Mutations of a nanobody directed at a YwqK family antitoxin

The surface covered by the binder consisted of aromatic side chains on the target's strands, bordered by loops rich in asparagine, glutamine and glycine. The target was a toxin-antitoxin system YwqK family antitoxin from a Marinimicrobia bacterium, possibly a single domain of it, and the binder was a 113-residue nanobody (VHH). All structures and binding outcomes were computed from modelled interfaces, not measured.

Target sequence: MTVQKFVRENQYDGIIKVHYSDSQLKSMRKYSNGKKYGKHEGWWPNGNKRYTYYFKEDQSVGQHFQWHSNGQLFSLKNFKNGLESGEQKAWDQNGNLMYKYIYHDGRKYGIQGSVVCNGMNELAEQN

Starting nanobody sequence: QVQLVESGGGLVQPGRSLRLSCAASGYTIDPFILAWYRQAPGKQRELVASINSAGRTNYADSVKGRFTISRDNGKNTVYLQMNSLKPEDTAVYYCNVGLNEYWGQGTQVTVSS

Residues were numbered sequentially along each chain, not by an antibody scheme. In the starting model, the binder's first recognition loop (CDR1) rested on the target's Phe65, Trp67, Gly71, Gln72, Leu73 and Trp91. CDR2 reached the target's Asn46, Asn48 and Trp67, while CDR3 met its Gln72, Lys89, Trp91, Asn94 and Asn96. Each design was made from, and compared with, the best one so far, called the reference. Mutated positions always belonged to the binder.

(1) Upon Asn100→Phe and Glu101→Gln, the complex was predicted to form far less readily. In CDR3, Asn100 had hydrogen-bonded to the target's Asn96 and the backbone of Asn94, while Glu101 had made a salt bridge with target Lys89 and a hydrogen bond to Trp91. Phenylalanine lacks the amide and glutamine the charge. No reliable pose emerged, and the two effects could not be separated.

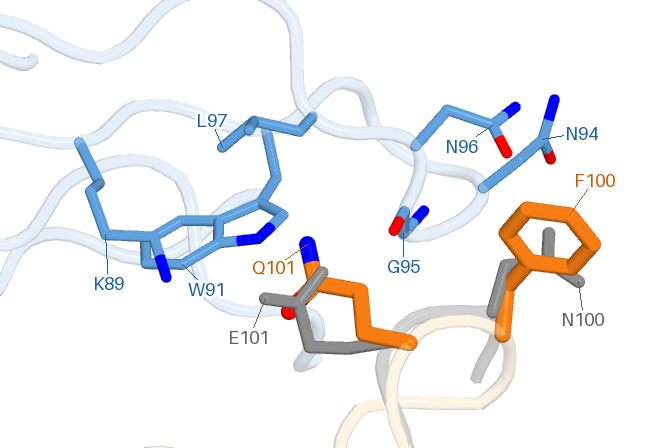
Asn100→Phe and Glu101→Gln laid onto the reference pose near target Lys89, Trp91, Asn94 and Asn96, with old side chains gray, new ones orange and target residues blue. Throughout, dashed lines are the polar contacts of just the one model drawn; only those that persist from model to model count as bonds in the text.

(2) The modelled interface for Gly98→Glu with Leu99→Phe was likely far worse than that of the reference. In CDR3, Gly98 had only grazed the target's Gln72 and Gly95, and Leu99 had rested against its Gln72 and Asn94. Both replacements added bulk, and one added charge, which may have crowded these target loops. The model could not place the binder with confidence.

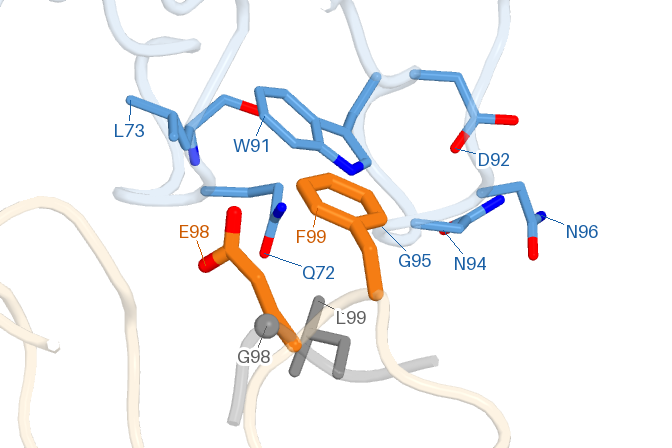
Gly98→Glu and Leu99→Phe laid onto the reference pose near target Gln72, Asn94 and Gly95.

(3) Applied to this binder, Leu99→Gln with Glu101→Phe was predicted to be highly detrimental to binding. A polar amide replaced the leucine that had lain against the target's Gln72 and Asn94, and a nonpolar ring replaced the carboxylate that had engaged its Lys89 and Trp91. The binding mode became uncertain, and either mutation could have been responsible.

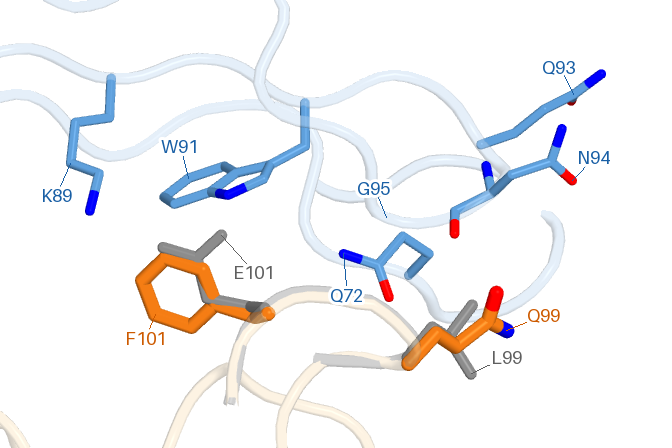
Leu99→Gln and Glu101→Phe laid onto the reference pose near target Gln72, Lys89, Trp91 and Asn94.

(4) Asn52→Val with Ala54→Asn was favorable for predicted binding. In CDR2, Val52 gave up a hydrogen bond to the target's Asn48 and settled against its Gly71. Where alanine had made only glancing contact, Asn54 hydrogen-bonded to the backbone of target Gly47 and leaned on Lys49. The binder's Arg56 gained packing against target Gly47 and Asn48, although Ser53 lost its hydrogen bond to target Trp67. A closer overall fit plausibly explained the gain, and both mutations entered the reference.

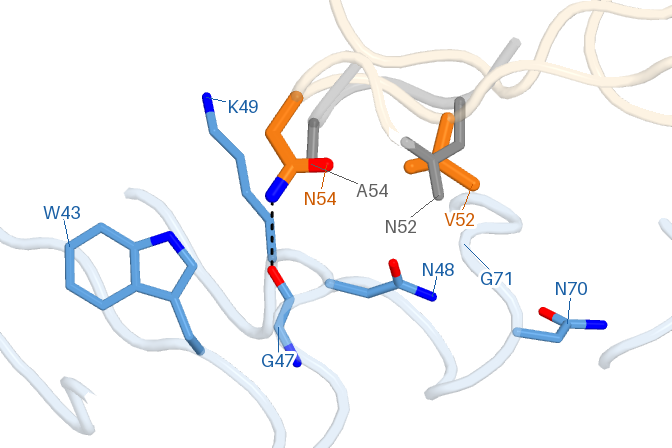
Asn52→Val and Ala54→Asn beside target Gly47, Asn48, Lys49 and Gly71.

(5) With Ile33→Asn and Leu99→Gln, the complex was expected to form far less readily. Ile33 in CDR1 had covered the target's Gly71 and Gln72, and Leu99 had also touched Gln72. Turning both into amides removed two nonpolar contacts with the same target loop, a possible reason why no dependable pose was found.

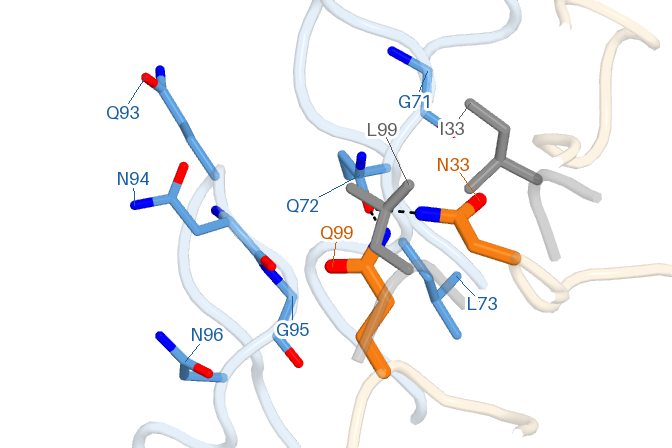
Ile33→Asn and Leu99→Gln beside target Gly71, Gln72 and Asn94.

(6) The interface computed for Ile33→His with Arg56→Leu was likely much poorer than that of the reference. Arg56 in CDR2 had hydrogen-bonded to the target's Asn48 and the backbone of Asn46, which a leucine side chain cannot do. Histidine put a polar ring where isoleucine had met target Gly71 and Gln72. The pose was unresolved, as was each mutation's share in the loss.

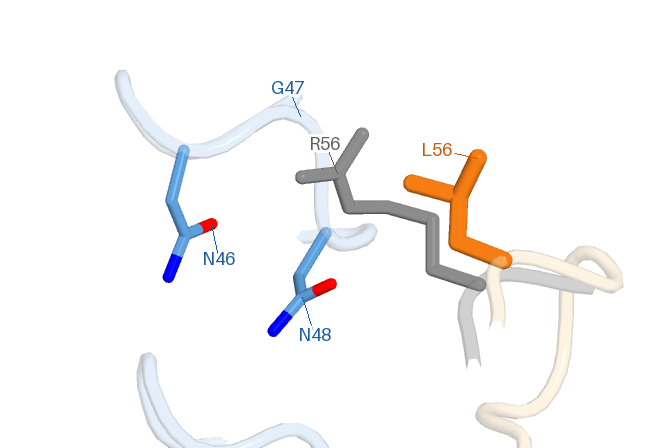
Arg56→Leu beside target Asn46, Gly47 and Asn48.

(7) Pro31→Val with Asn54→Phe was predicted to be strongly detrimental to binding. Pro31 in CDR1 had sat against the target's Phe65 and Leu73, its backbone hydrogen-bonded to Trp67. Valine lacks the ring that restrains the backbone and may have loosened this arrangement, while phenylalanine could not repeat the side-chain bond from Asn54 to target Gly47. No trustworthy pose was obtained.

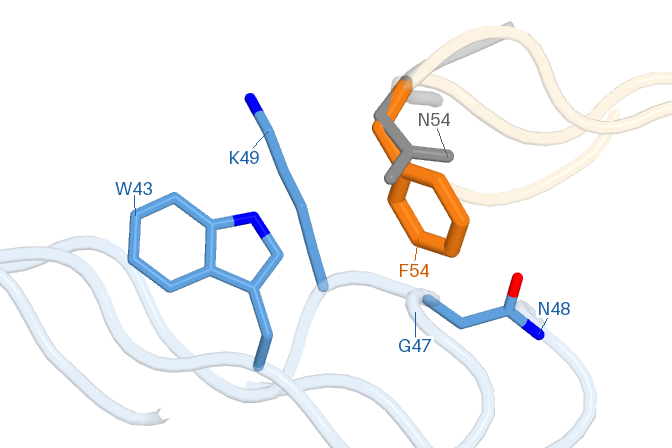
Asn54→Phe laid onto the reference pose near target Trp43, Gly47, Asn48 and Lys49.

(8) Pro31→Tyr with Leu99→Phe was very unfavorable for predicted binding. Large rings replaced the proline at the target's Phe65 and Leu73 and the leucine at its Gln72 and Asn94. Aromatic residues often pair well with an aromatic surface, but here there may have been too little room at either site. The binder's placement was left in doubt.

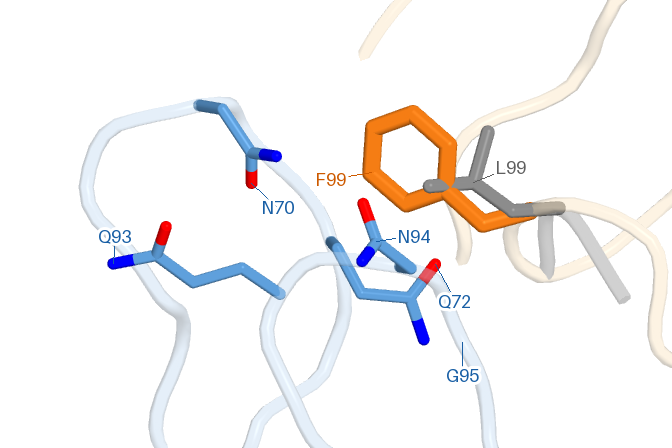
Leu99→Phe laid onto the reference pose near target Gln72, Gln93 and Asn94.

(9) Upon Val52→Asn and Asn54→Glu, the complex was predicted to form much less readily. The first mutation restored the starting residue in place of the valine on target Gly71. The second removed the amide that had bonded to the backbone of target Gly47. Glutamate might have paired with the target's nearby Lys49, but it cannot donate a hydrogen bond to a backbone carbonyl. No convincing pose was available to test either idea.

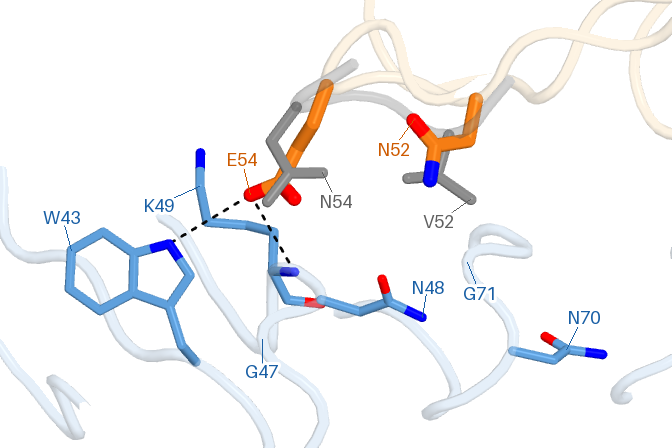
Val52→Asn and Asn54→Glu beside target Gly47, Asn48, Lys49 and Gly71.

(10) For Asn100→Ile with Tyr102→Phe, the modelled interface was likely far inferior to that of the reference. Tyr102 in CDR3 had merely brushed the target's Lys89, whereas Asn100 had hydrogen-bonded to its Asn94 and Asn96. The pose was again uncertain. Loss of the amide seemed the likelier cause, in keeping with design 1, although position 100 was not changed alone in either case.

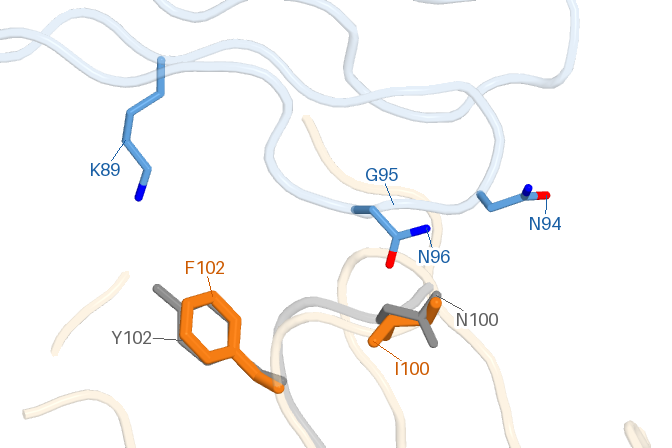
Asn100→Ile and Tyr102→Phe beside target Lys89, Asn94 and Asn96.

(11) In this binder, Pro31→Leu with Tyr102→Trp was expected to harm binding severely. Leucine preserved the nonpolar character facing the target's Phe65 and Leu73, and tryptophan enlarged a residue that had scarcely reached its Lys89, yet no credible pose resulted. Together with designs 7 and 8, this suggested that proline's compact, rigid shape mattered, though each replacement had been accompanied by another mutation.

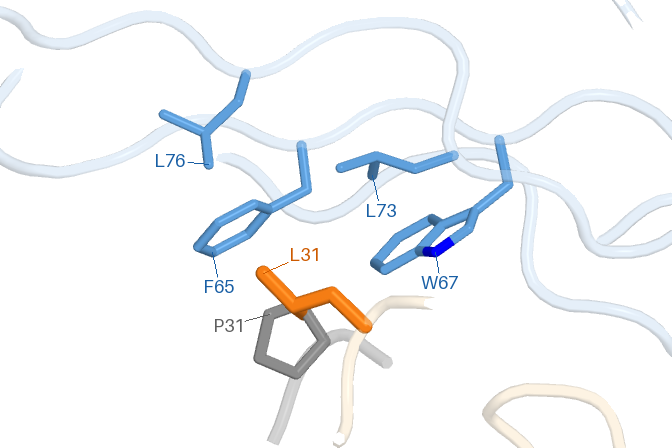
Pro31→Leu beside target Phe65, Trp67 and Leu73.

(12) Ser53→Val was favorable for predicted binding. This CDR2 serine had touched the target's Trp67 but had lost its hydrogen bond there in design 4. Valine kept the contact and also reached target Lys49, while the binder's Asn54 ceased to pack on that lysine. A small nonpolar branch probably suited the indole ring and the lysine's hydrocarbon stem better than a hydroxyl did. The mutation was carried forward.

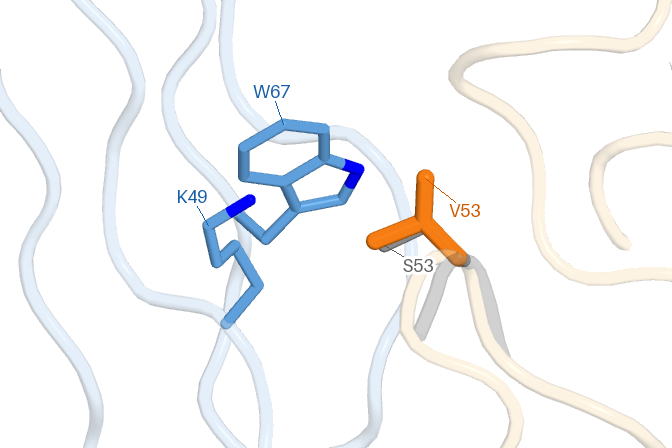
Ser53→Val beside target Lys49 and Trp67.

(13) Upon Arg56→Asn and Glu101→Gly, the complex was predicted to form more readily. Asn56 kept a hydrogen bond to the target's Asn48 and bonded to the backbone of Gly47 instead of Asn46. The binder's Val52 and Asn54 both gained packing on target Asn48, and Asn54 added a bond to the backbone of target Lys49. Gly101 gave up the bond to target Trp91 and only skimmed Gly95, so the glutamate had been dispensable here. A snugger CDR2 may have explained the gain, but neither mutation was isolated. Both joined the reference.

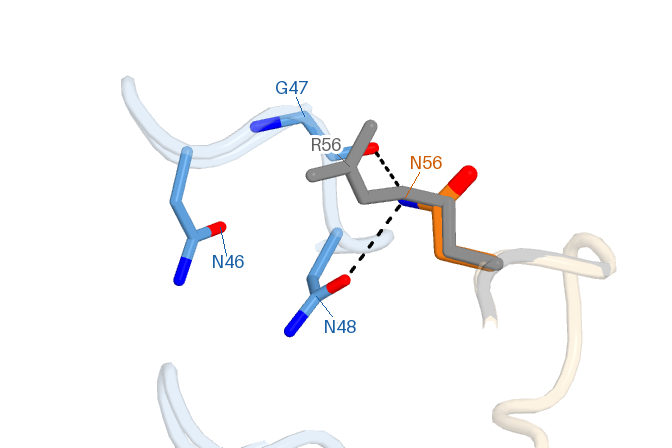
Arg56→Asn beside target Asn46, Gly47 and Asn48.

(14) The interface modelled for Ile33→Ser was likely far worse than that of the reference. Serine formed a hydrogen bond to the target's Gln72 but lost isoleucine's packing on Gly71 and Gln72, and the binder's Val52 no longer rested on target Asn48. The new bond evidently did not repay the lost nonpolar contact, an inference consistent with the asparagine and histidine of designs 5 and 6.

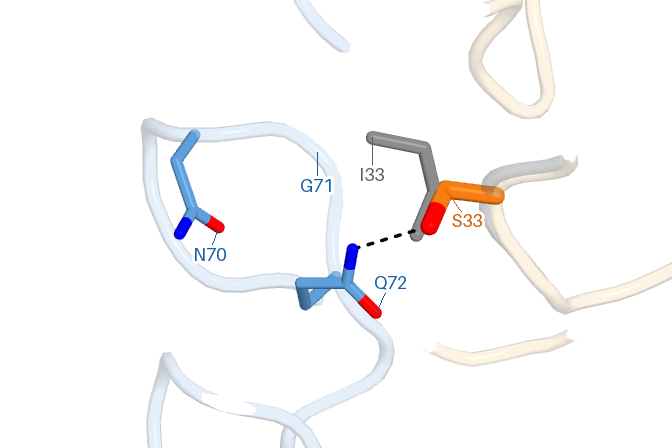
Ile33→Ser beside target Asn70, Gly71 and Gln72.

(15) Phe32→Tyr with Asn56→Tyr was predicted to be highly detrimental to binding. Phe32 in CDR1 had lain against the target's Leu73 and Trp91, a nonpolar setting in which an added hydroxyl might find no partner. At position 56, a bulky ring displaced the short amide bonded to target Gly47 and Asn48. The model settled on no firm pose, leaving both explanations open.

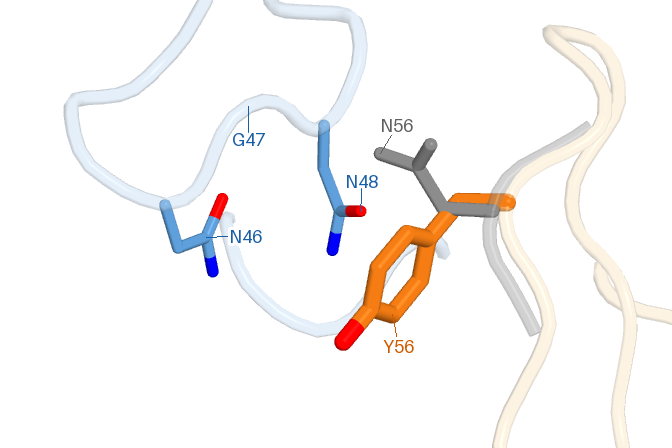
Asn56→Tyr laid onto the reference pose near target Asn46, Gly47 and Asn48.

(16) Gly98→Leu with Leu99→Met was strongly unfavorable for computed binding. Gly98 had lightly touched the target's Gln72, Asn94 and Gly95, and Leu99 had packed beside it. Methionine is a fairly conservative substitute for leucine, so a side chain at position 98 may have obstructed the approach, as proposed for design 2. Without a reliable pose or a single mutant, this remained conjecture.

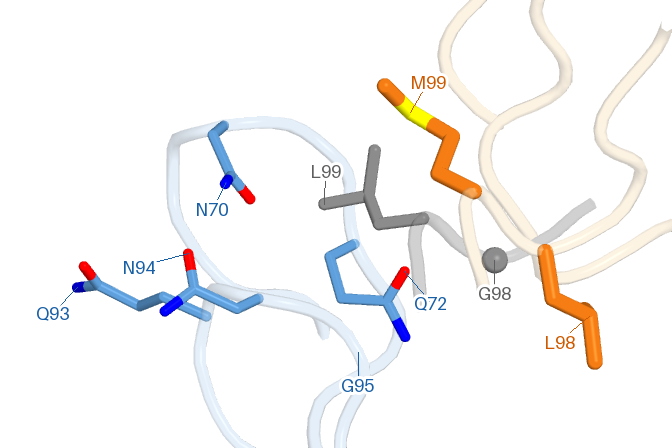
Gly98→Leu and Leu99→Met laid onto the reference pose near target Gln72, Asn94 and Gly95.

(17) With Ile33→Ser and Asn54→Leu, the complex was expected to form far less readily. Ser33 had already been costly on its own, and leucine now removed the amide of a residue bonded to the backbone of target Gly47 and Lys49. Unlike design 14, this one yielded no dependable pose, hinting that the loss of Asn54 added to the damage.

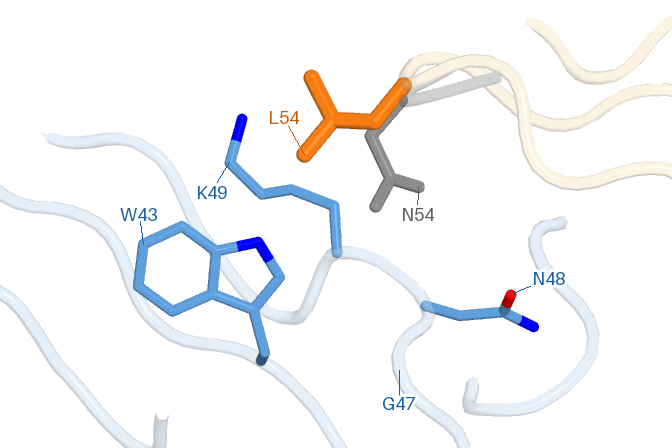
Asn54→Leu laid onto the reference pose near target Gly47, Asn48 and Lys49.

(18) The computed interface for Leu99→Asp was likely much worse than that of the reference. A short, charged side chain replaced the leucine resting on the target's Gln72 and Asn94, and this alone left the pose undetermined. Since phenylalanine, glutamine and methionine had also fared badly in paired mutations, the site may have needed leucine's shape as well as its nonpolar character.

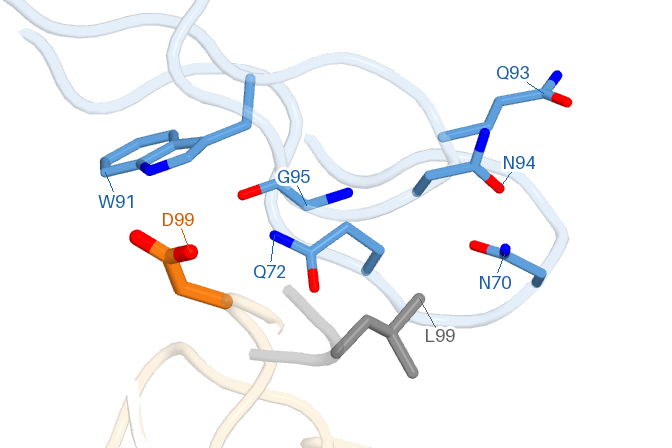
Leu99→Asp laid onto the reference pose near target Gln72, Asn94 and Gly95.

The best design overall was design 13, carrying Asn52→Val, Ser53→Val, Ala54→Asn, Arg56→Asn and Glu101→Gly. Its interface was modelled with confidence, and it was predicted to bind far better than the starting nanobody.

Final nanobody sequence: QVQLVESGGGLVQPGRSLRLSCAASGYTIDPFILAWYRQAPGKQRELVASIVVNGNTNYADSVKGRFTISRDNGKNTVYLQMNSLKPEDTAVYYCNVGLNGYWGQGTQVTVSS

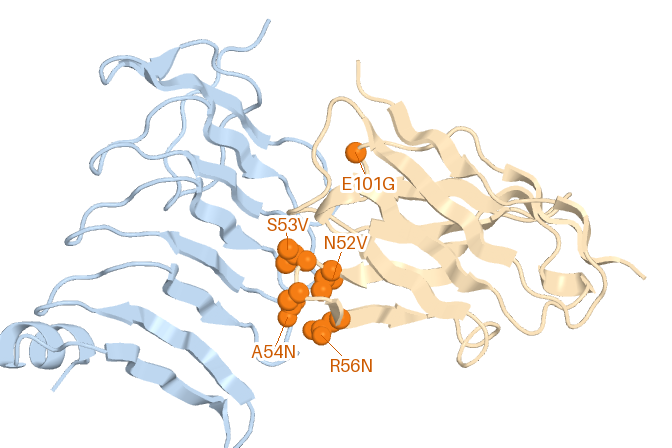
The whole final complex, with the target pale blue, the binder pale orange and the side chains that differ from the start shown as orange spheres.

The predictions favored a binder that retained its nonpolar contacts in CDR1 and CDR3: Pro31 on the target's Phe65 and Leu73, Phe32 on its Leu73 and Trp91, Ile33 on its Gly71 and Gln72, and Leu99 on its Gln72 and Asn94. Single mutations supported the need for Ile33 and Leu99, whereas the case for the other two rested on paired changes. In CDR2, the preferred pattern was small branched hydrophobes at 52 and 53, covering target Asn48, Gly71, Lys49 and Trp67, with short amides at 54 and 56 hydrogen-bonding to the target loop from Gly47 to Lys49. The binder's Asn100 supplied a similar amide for target Asn94 and Asn96, while position 101 tolerated glycine.

The predictions argued most directly against polar or charged residues at binder positions 33 and 99. Less conclusively, they disfavored replacing Pro31, adding a side chain at 98, and exchanging the amides at 54, 56 or 100 for hydrophobic or aromatic groups. In these models the target was best served by compact side chains, nonpolar where they packed and amide-bearing where its loops offered hydrogen-bond partners.